Designing a minibinder against a YchJ family protein

The surface our binder covers belongs to a YchJ family protein from Actinomycetes. It spans several strands, a long stretch of loop and the end of the chain, mixing nonpolar patches with charged side chains and exposed backbone. The 63-residue starting binder meets it with helices 3 and 4.

The target: MTTASTAEELMRSRYSAFVRHDAAYLQKTWSRTTRPARIDFPSRIWTGLEILGTTGGTAFHTEGTVEFNAHYTTGIQHENSTFTRESGEWVYVAAL

The starting binder: DRELVKKGLKLWEKDGEELFKILKKFSRNKQLYFYNVAQQIYLSSGQEKLFQRFREDFKKELN

Structure prediction before any mutation:
């Protein structure tokens, strides 16, 4: 499994994992300090991902955010997700 | 995922000031853990409106 070099790459891969219901990947890429014990999948059919903006999150940063709209058949889920590095790897923290 | 988070969310629904009084004593990581679990609880049960209200309160009280 290839390690993401940017927060945006990680976020895109996590979106794909939500589409596939890949709980193991989501757990692996979630900050160990904020990660739930189990991953719940809402009964939504995801139809697309739209990146709205980013801060930080490049190869030379230790923190970053990715703002996005995740489209589903009956609506849109808007998030501004935060990312950090743990042991040199990008991980998801929370979507405020 | 946790019964404790569920109890905390019921407290917030009844008296939100009390929940945030408790959460302010937690480290940032524990606050975000609570938030992540709350998101899963509300979204997996279709309670999107409740989650949006909790998210707004969380941002206001703990950001």
């Amino acid at each position: 499994m290839t390690t993401a070099s940017t927060a945006e790459e990680l976020m895109r891969s996590r979106y794909s994992a939500f589409v596939r219901h890949d709980a193991a990947y989501l757990q692996k890429t979630w900050s160990r300090t904020t990660r739930p014990a189990r991953i719940d999948f809402p009964s939504r059919i995801w139809t697309g991902l739209e990146i709205l903006g980013t801060t930080g999150g490049t190869a030379f940063h230790t923190e970053g955010t990715v703002e996005f709209n995740a489209h589903y058949t009956t609506g849109i889920q808007h998030e501004n997700s935060t990312f950090t590095r743990e042991s040199g790897e990008w991980v998801y923290v929370a979507a405020l | 995922d946790r019964e404790l988070v569920k109890k905390g969310l019921k407290l917030w629904e009844k008296d939100g000031e009390e929940l945030f009084k408790i959460l302010k004593k937690f480290s940032r990581n524990k606050q975000l853990y609570f938030y992540n679990v709350a998101q899963q609880i509300y979204l997996s049960s279709g309670q999107e409106k409740l989650f949006q209200r909790f998210r707004e309160d969380f941002k206001k009280e703990l950001n």

Every structure and binding verdict here is computed, not measured. Each mutant is compared with the parent, the best design up to that point, and swaps always refer to the binder.

1. How does a mutant with V37T, L43R and F58L compare with the parent? On helix 3, V37 rests on the target's P36 and L43 grazes its P42, R44 and Q77; on helix 4, F58 lies against its L96. Predicted binding is weaker. No reliable pose emerges, but a more polar position 37 and a smaller 58 may erode nonpolar contact.

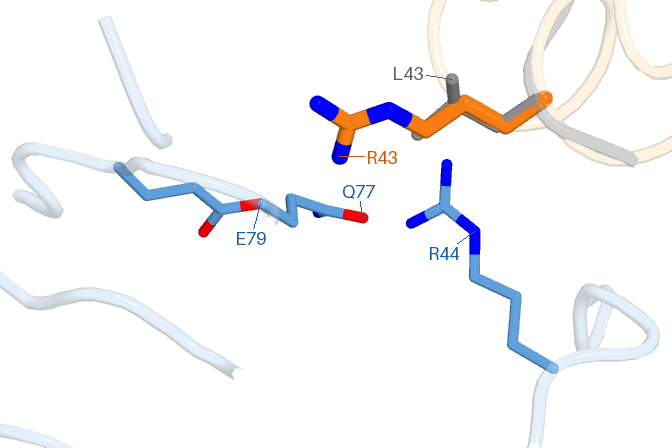
L43R overlaid on the parent's pose near target R44, Q77 and E79, with old side chains gray, new ones orange and target residues blue. Here and below, any dashes link polar atoms that lie close in one sampled model; the text follows the consensus of the predictions, so the two can differ.

2. Would we expect R28E, Y35R and N36Y, all on helix 3, to bind less well? R28 brushes the target's L96, and Y35 covers its A95 and L96, hydrogen-bonding to the A95 backbone. N36 nestles against the target's W30, P36 and A94 and hydrogen-bonds to its T34 and V93. Yes, weaker binding is expected. The placement is uncertain, though a tyrosine probably cannot fit where the small amide sits.

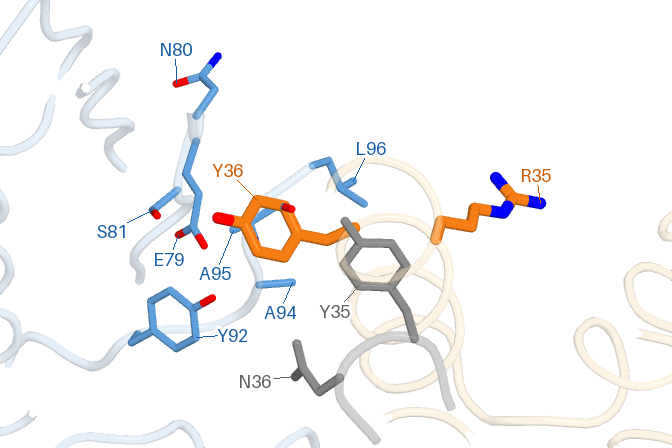
N36Y and Y35R overlaid on the parent's pose near target Y92, A94, A95 and L96.

3. Where should N36D with F58L rank? N36 bonds to the backbone of the target's T34 and V93, while F58 contacts its L96. Below the parent, by prediction, and without a trustworthy pose. Aspartate keeps asparagine's shape but lacks its hydrogen-bond donor and brings charge into a snug site. F58L could also be responsible.

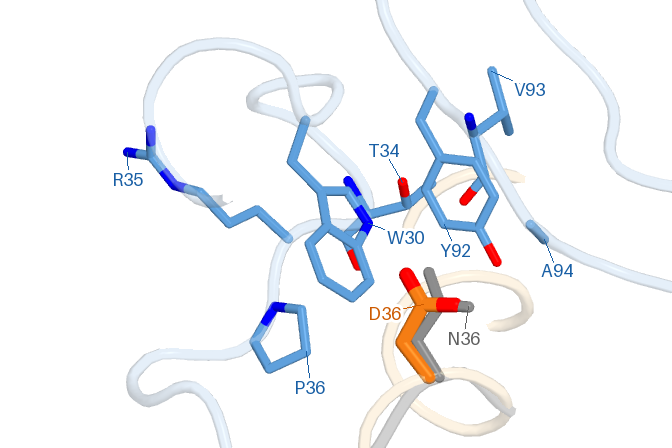
N36D overlaid on the parent's pose near target W30, T34, P36 and V93.

4. What do Y33F and L43N do to the strength of the complex? On helix 3, Y33 leans on the target's T34 and R35, and L43 only skims the target. Nothing notable is predicted, so the parent stays. F33 keeps the same contacts, suggesting that the hydroxyl is dispensable. N43 remains marginal, and the binder's L32 now reaches the target's L96.

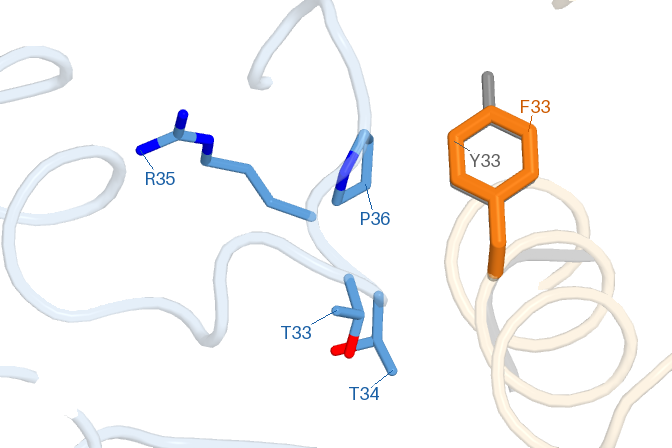
Y33F beside target T33, T34, R35 and P36.

5. Do L32F and Q39E weaken or strengthen binding? On helix 3, L32 sits against the target's T34, and Q39 hydrogen-bonds to its E79. They weaken it in the model, which settles on no clear pose. Glutamate would likely repel the target's E79, and the larger ring at 32 may add crowding.

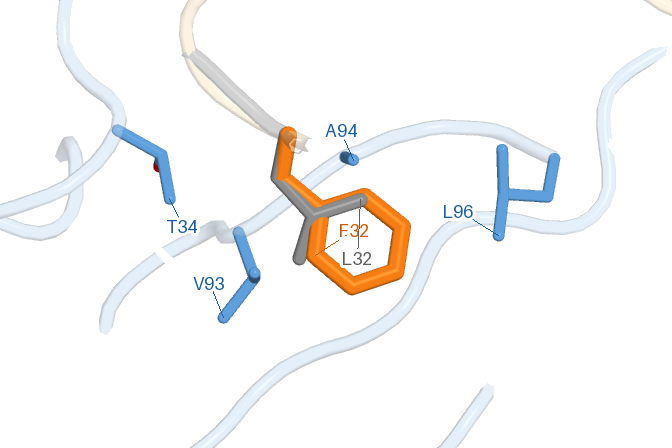
L32F overlaid on the parent's pose near target T34, V93, A94 and L96.

6. Do N29H, Q40V and F58L do anything to binding? On helix 3, N29 touches the target's T33, while Q40 lies along its P36, I39 and D40 and bonds to the backbone of its R38 and D40. F58 meets the target's L96. Yes, predicted binding weakens, and the pose is unresolved. Valine's side chain cannot make those hydrogen bonds, but F58L has featured in weaker mutants before, so the blame cannot be assigned.

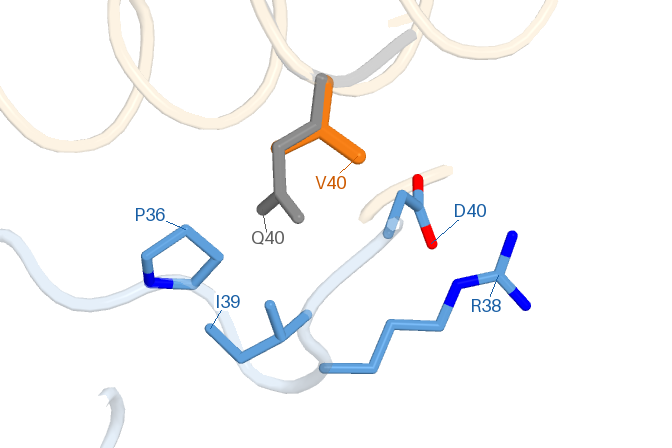
Q40V overlaid on the parent's pose near target P36, R38, I39 and D40.

7. How does the mutant with S44E, E48R and R55K bind? S44, on helix 3, touches the target's D40. On helix 4, E48 forms a salt bridge with the target's R44 and a hydrogen bond with its Y72, and R55 bonds to the backbone of its H78 and L96. It is predicted to bind more weakly, with no dependable pose. The first two swaps would each bring like charges together, a plausible cause.

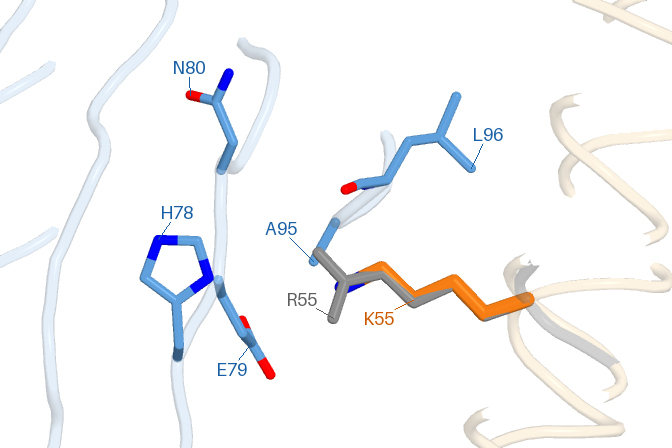
R55K overlaid on the parent's pose near target H78, E79, A95 and L96.

8. Should we anticipate poorer binding from D1P with L43K? D1, at the binder's tip, has no steady target contact, and L43 sits at the fringe. No, comparable binding is anticipated, and the parent remains. P1 stays clear, while K43 approaches the target's like-charged R44. The binder's E48 loses its salt bridge and its Q40 leaves the target's I39, but its S44 now hydrogen-bonds to the target's D40 and its L32 reaches L96. These shifts may cancel.

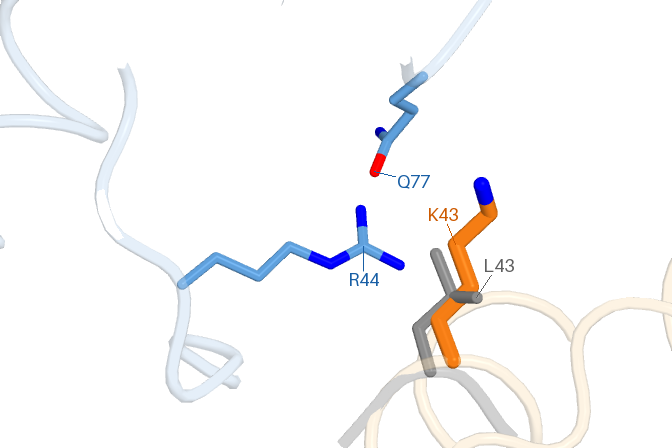
L43K beside target R44 and Q77.

9. How should N29D, S44D and E48Q rank? The old residues meet the target's T33, its D40, and its R44 and Y72, respectively. The prediction puts the mutant below the parent and cannot place it reliably. An acid beside the target's D40 and a lost charge opposite its R44 could both hurt.

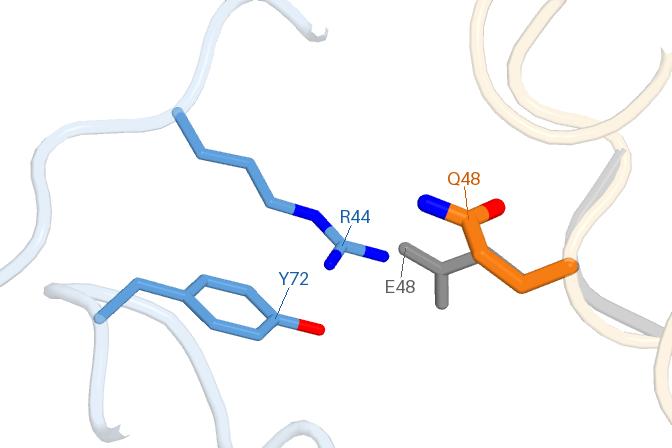
E48Q overlaid on the parent's pose near target R44 and Y72.

10. What do R28N, L32Y and Y35R do to the complex? R28 skims the target's L96, L32 contacts its T34, and Y35 covers its A95 and L96. They are predicted to weaken it, leaving the pose in doubt. Y35R recurs from mutant 2, hinting that charged, flexible arginine is a poor substitute for a ring on this nonpolar patch.

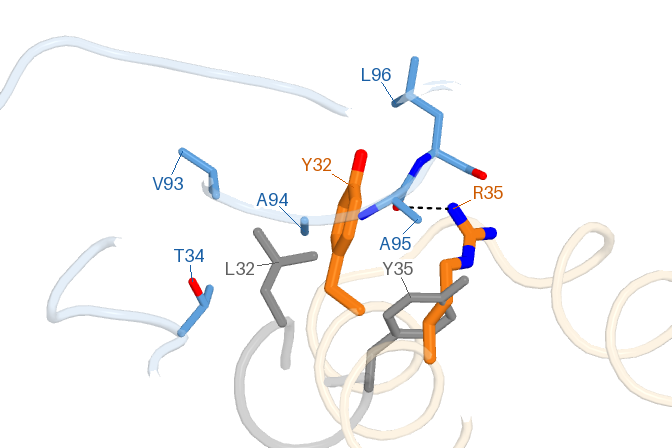
Y35R and L32Y near target T34, V93, A94, A95 and L96.

11. Do L43Y and E48D weaken or strengthen binding? L43 hardly reaches the target's P42, R44 and Q77, while E48 pairs with its R44 and Y72. They greatly strengthen predicted binding, and this mutant becomes the parent. Y43 packs against the target's D40 and P42, and D48 keeps the salt bridge, although the Y72 bond, the binder's Q39 bond to E79 and its Q40 contact with I39 lapse. The ring may fill space that leucine left empty, but neither swap is tested alone.

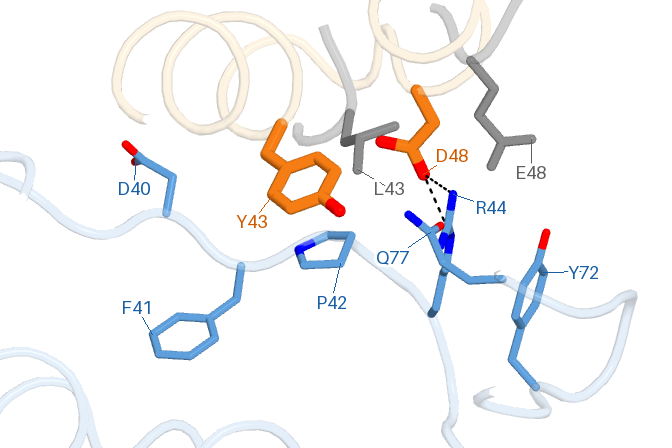
L43Y and E48D near target D40, P42, R44 and Y72.

12. Do R2N and D48L change binding at all? In this parent, R2 on helix 1 lies against the target's like-charged R38 and forms a salt bridge with its D40, while D48 pairs with its R44. Yes, predicted binding falls sharply, and no convincing pose remains. Neither new residue can form a salt bridge, which may explain the drop.

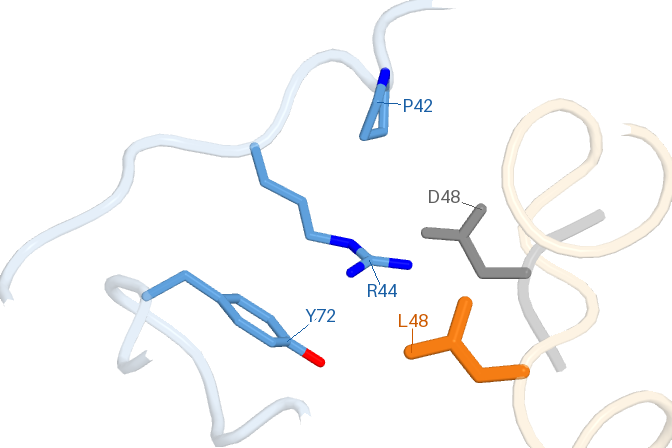
D48L near target P42, R44 and Y72.

13. How does Q39N with R55I compare with the parent? Q39 now just brushes the target's E79, and R55 bonds to the backbone of its H78 and L96. Modelled binding is far weaker, with no secure pose. Isoleucine has neither arginine's reach nor its side-chain donors, and asparagine probably falls short of the target's E79.

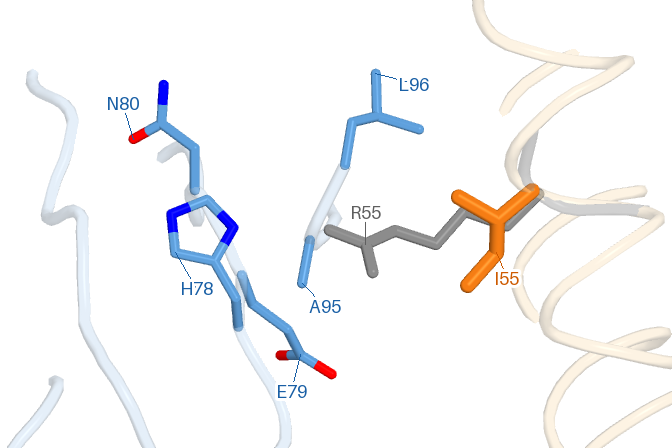
R55I overlaid on the parent's pose near target H78, E79, A95 and L96.

14. Would we expect R28L, Y35N and Q40E to bind less well? R28 grazes the target's L96, Y35 covers its A95 and L96, and Q40 lies on its P36 and D40, bonding to the D40 backbone. Yes, much weaker binding is expected, and the placement is uncertain. Losing the ring and putting an acid beside the target's D40 are both likely costs.

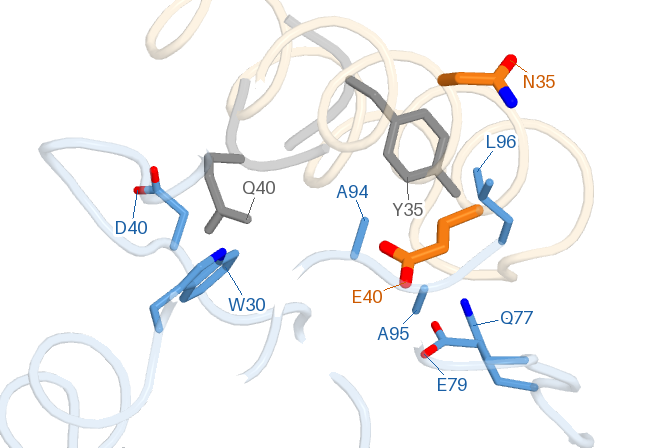
Y35N and Q40E overlaid on the parent's pose near target D40, A94, A95 and L96.

15. Where should E18K with Y33I rank? E18, on helix 2, makes no steady target contact, and Y33 leans on the target's T34 and R35. Above the parent, by prediction, so both swaps carry forward. K18 stays away, while I33 packs on the target's T33 and T34. The binder's Y35 and N36 gain contact with A94, and its Q39 bonds to E79 again, though contacts with the target's P42, D40 and H78 are lost. The smaller side chain may let helix 3 settle differently, but K18 could contribute too.

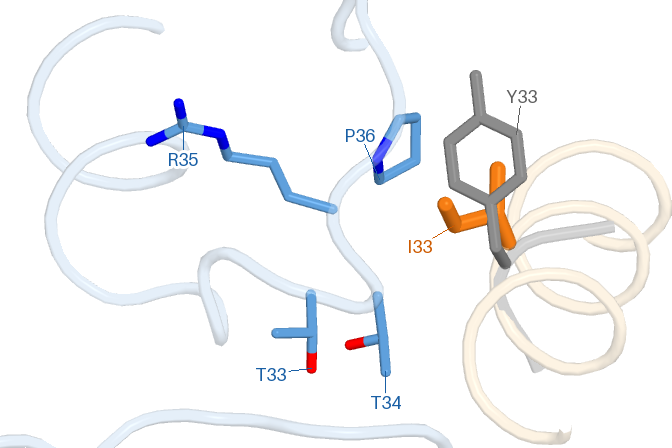
Y33I beside target T33, T34, R35 and P36.

16. What do R55H and K59N do to the strength of the complex? Both old residues, on helix 4, lie against the target's L96, and K59 also bonds to its backbone. They greatly weaken it in the prediction. H55 still packs there and gains a backbone bond, but N59 scarcely reaches. The binder's Y35 loses its A95 bond and L96 contact, and its Y43 loses a backbone bond to the target's R44. Long, positive side chains may be what holds this end in place.

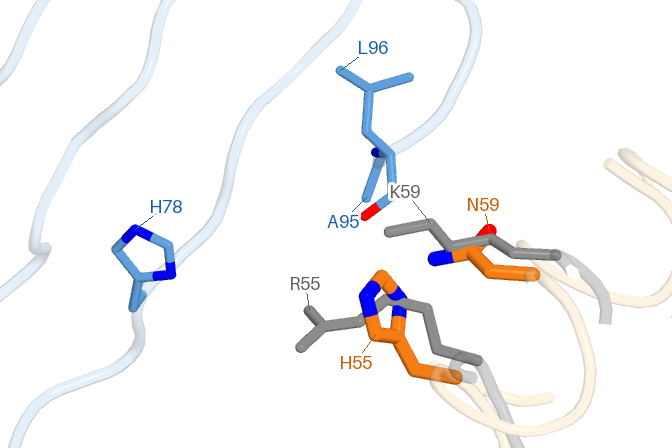
R55H and K59N near target H78, A95 and L96.

17. Do D1P, Q39Y and Q40D weaken or strengthen binding? D1 grazes the target's A37, Q39 bonds to its E79, and Q40 to the backbone of its R38 and D40. They weaken predicted binding severely, leaving no credible pose. D1P was tolerated in mutant 8, so suspicion falls on the bulky ring at 39 and the short acid facing the target's D40.

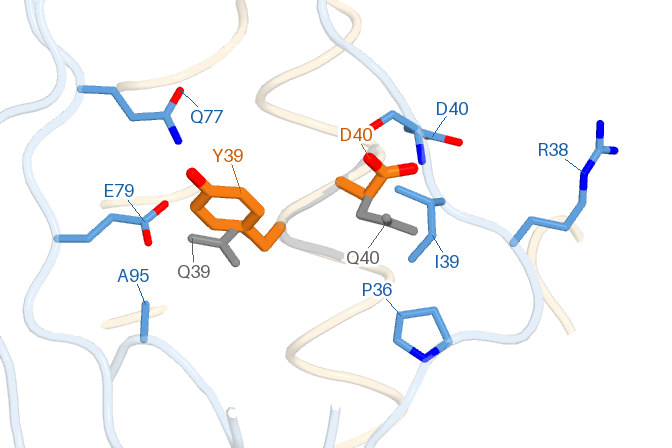
Q39Y and Q40D overlaid on the parent's pose near target R38, D40 and E79.

18. Do D1G, S27P and K49E do anything to binding? D1 brushes the target's A37, while S27, in a loop, and K49, on helix 4, have no steady target contact. Yes, predicted binding strengthens, and all three swaps are kept. None of the new residues steadily touches the target, so direct contacts do not explain the gain. Elsewhere, the binder's Y43 packs on and hydrogen-bonds to the target's E79, and its R55 trades packing on L96 for a salt bridge with E79. The effect may be an indirect shift in how the helices sit.

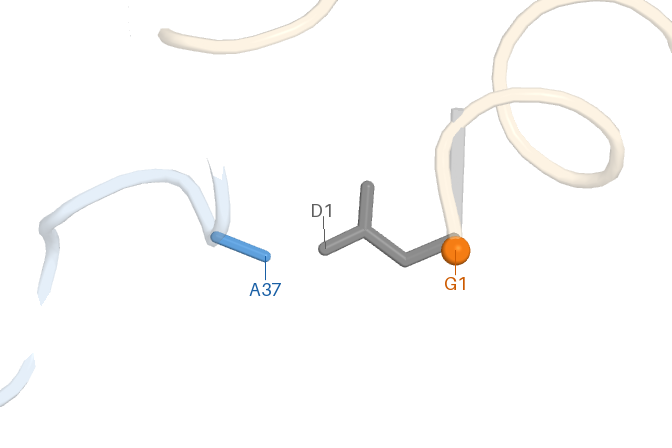
D1G near target A37.

Mutant 18 is the best design overall, with a confidently modelled interface and predicted binding far stronger than at the start. It carries D1G, E18K, S27P, Y33I, L43Y, E48D and K49E.

Its sequence: GRELVKKGLKLWEKDGEKLFKILKKFPRNKQLIFYNVAQQIYYSSGQDELFQRFREDFKKELN

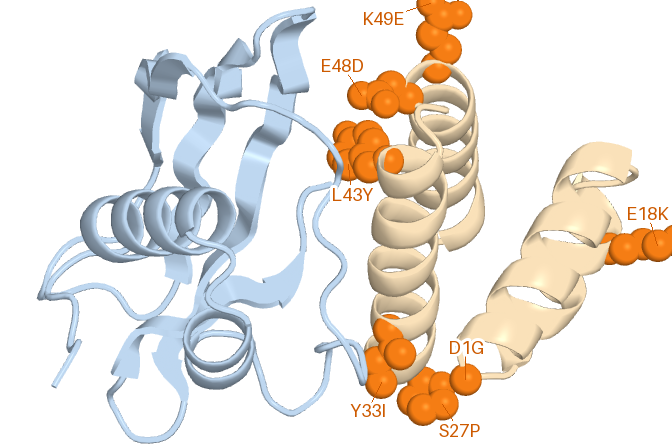
The final complex, with the target pale blue, the binder pale orange and side chains that differ from the start as orange spheres.

So what does this target want? The predictions favor a helix 3 with small-footprint, neutral amides at 36 and 40, bonding to the target's backbone at T34 and V93 and at R38 and D40. They favor nonpolar contact around these: leucine at 32 and isoleucine at 33 on the target's threonines, valine at 37 on its P36, and rings at 35 and 58 on the end of its chain. The target's E79 is best met by the binder's Q39, Y43 and R55, its R44 by an acid at 48, and its D40 by the binder's R2 and S44. A long lysine at 59 helps cover the target's L96.

The predictions disfavor acids at binder positions 39, 40 and 44, bulk or charge at 36, removing the ring at 35 or the acid at 48, and shortening 55 and 59. Because every swap comes with others, these are patterns across mutants, and no single residue's share is established.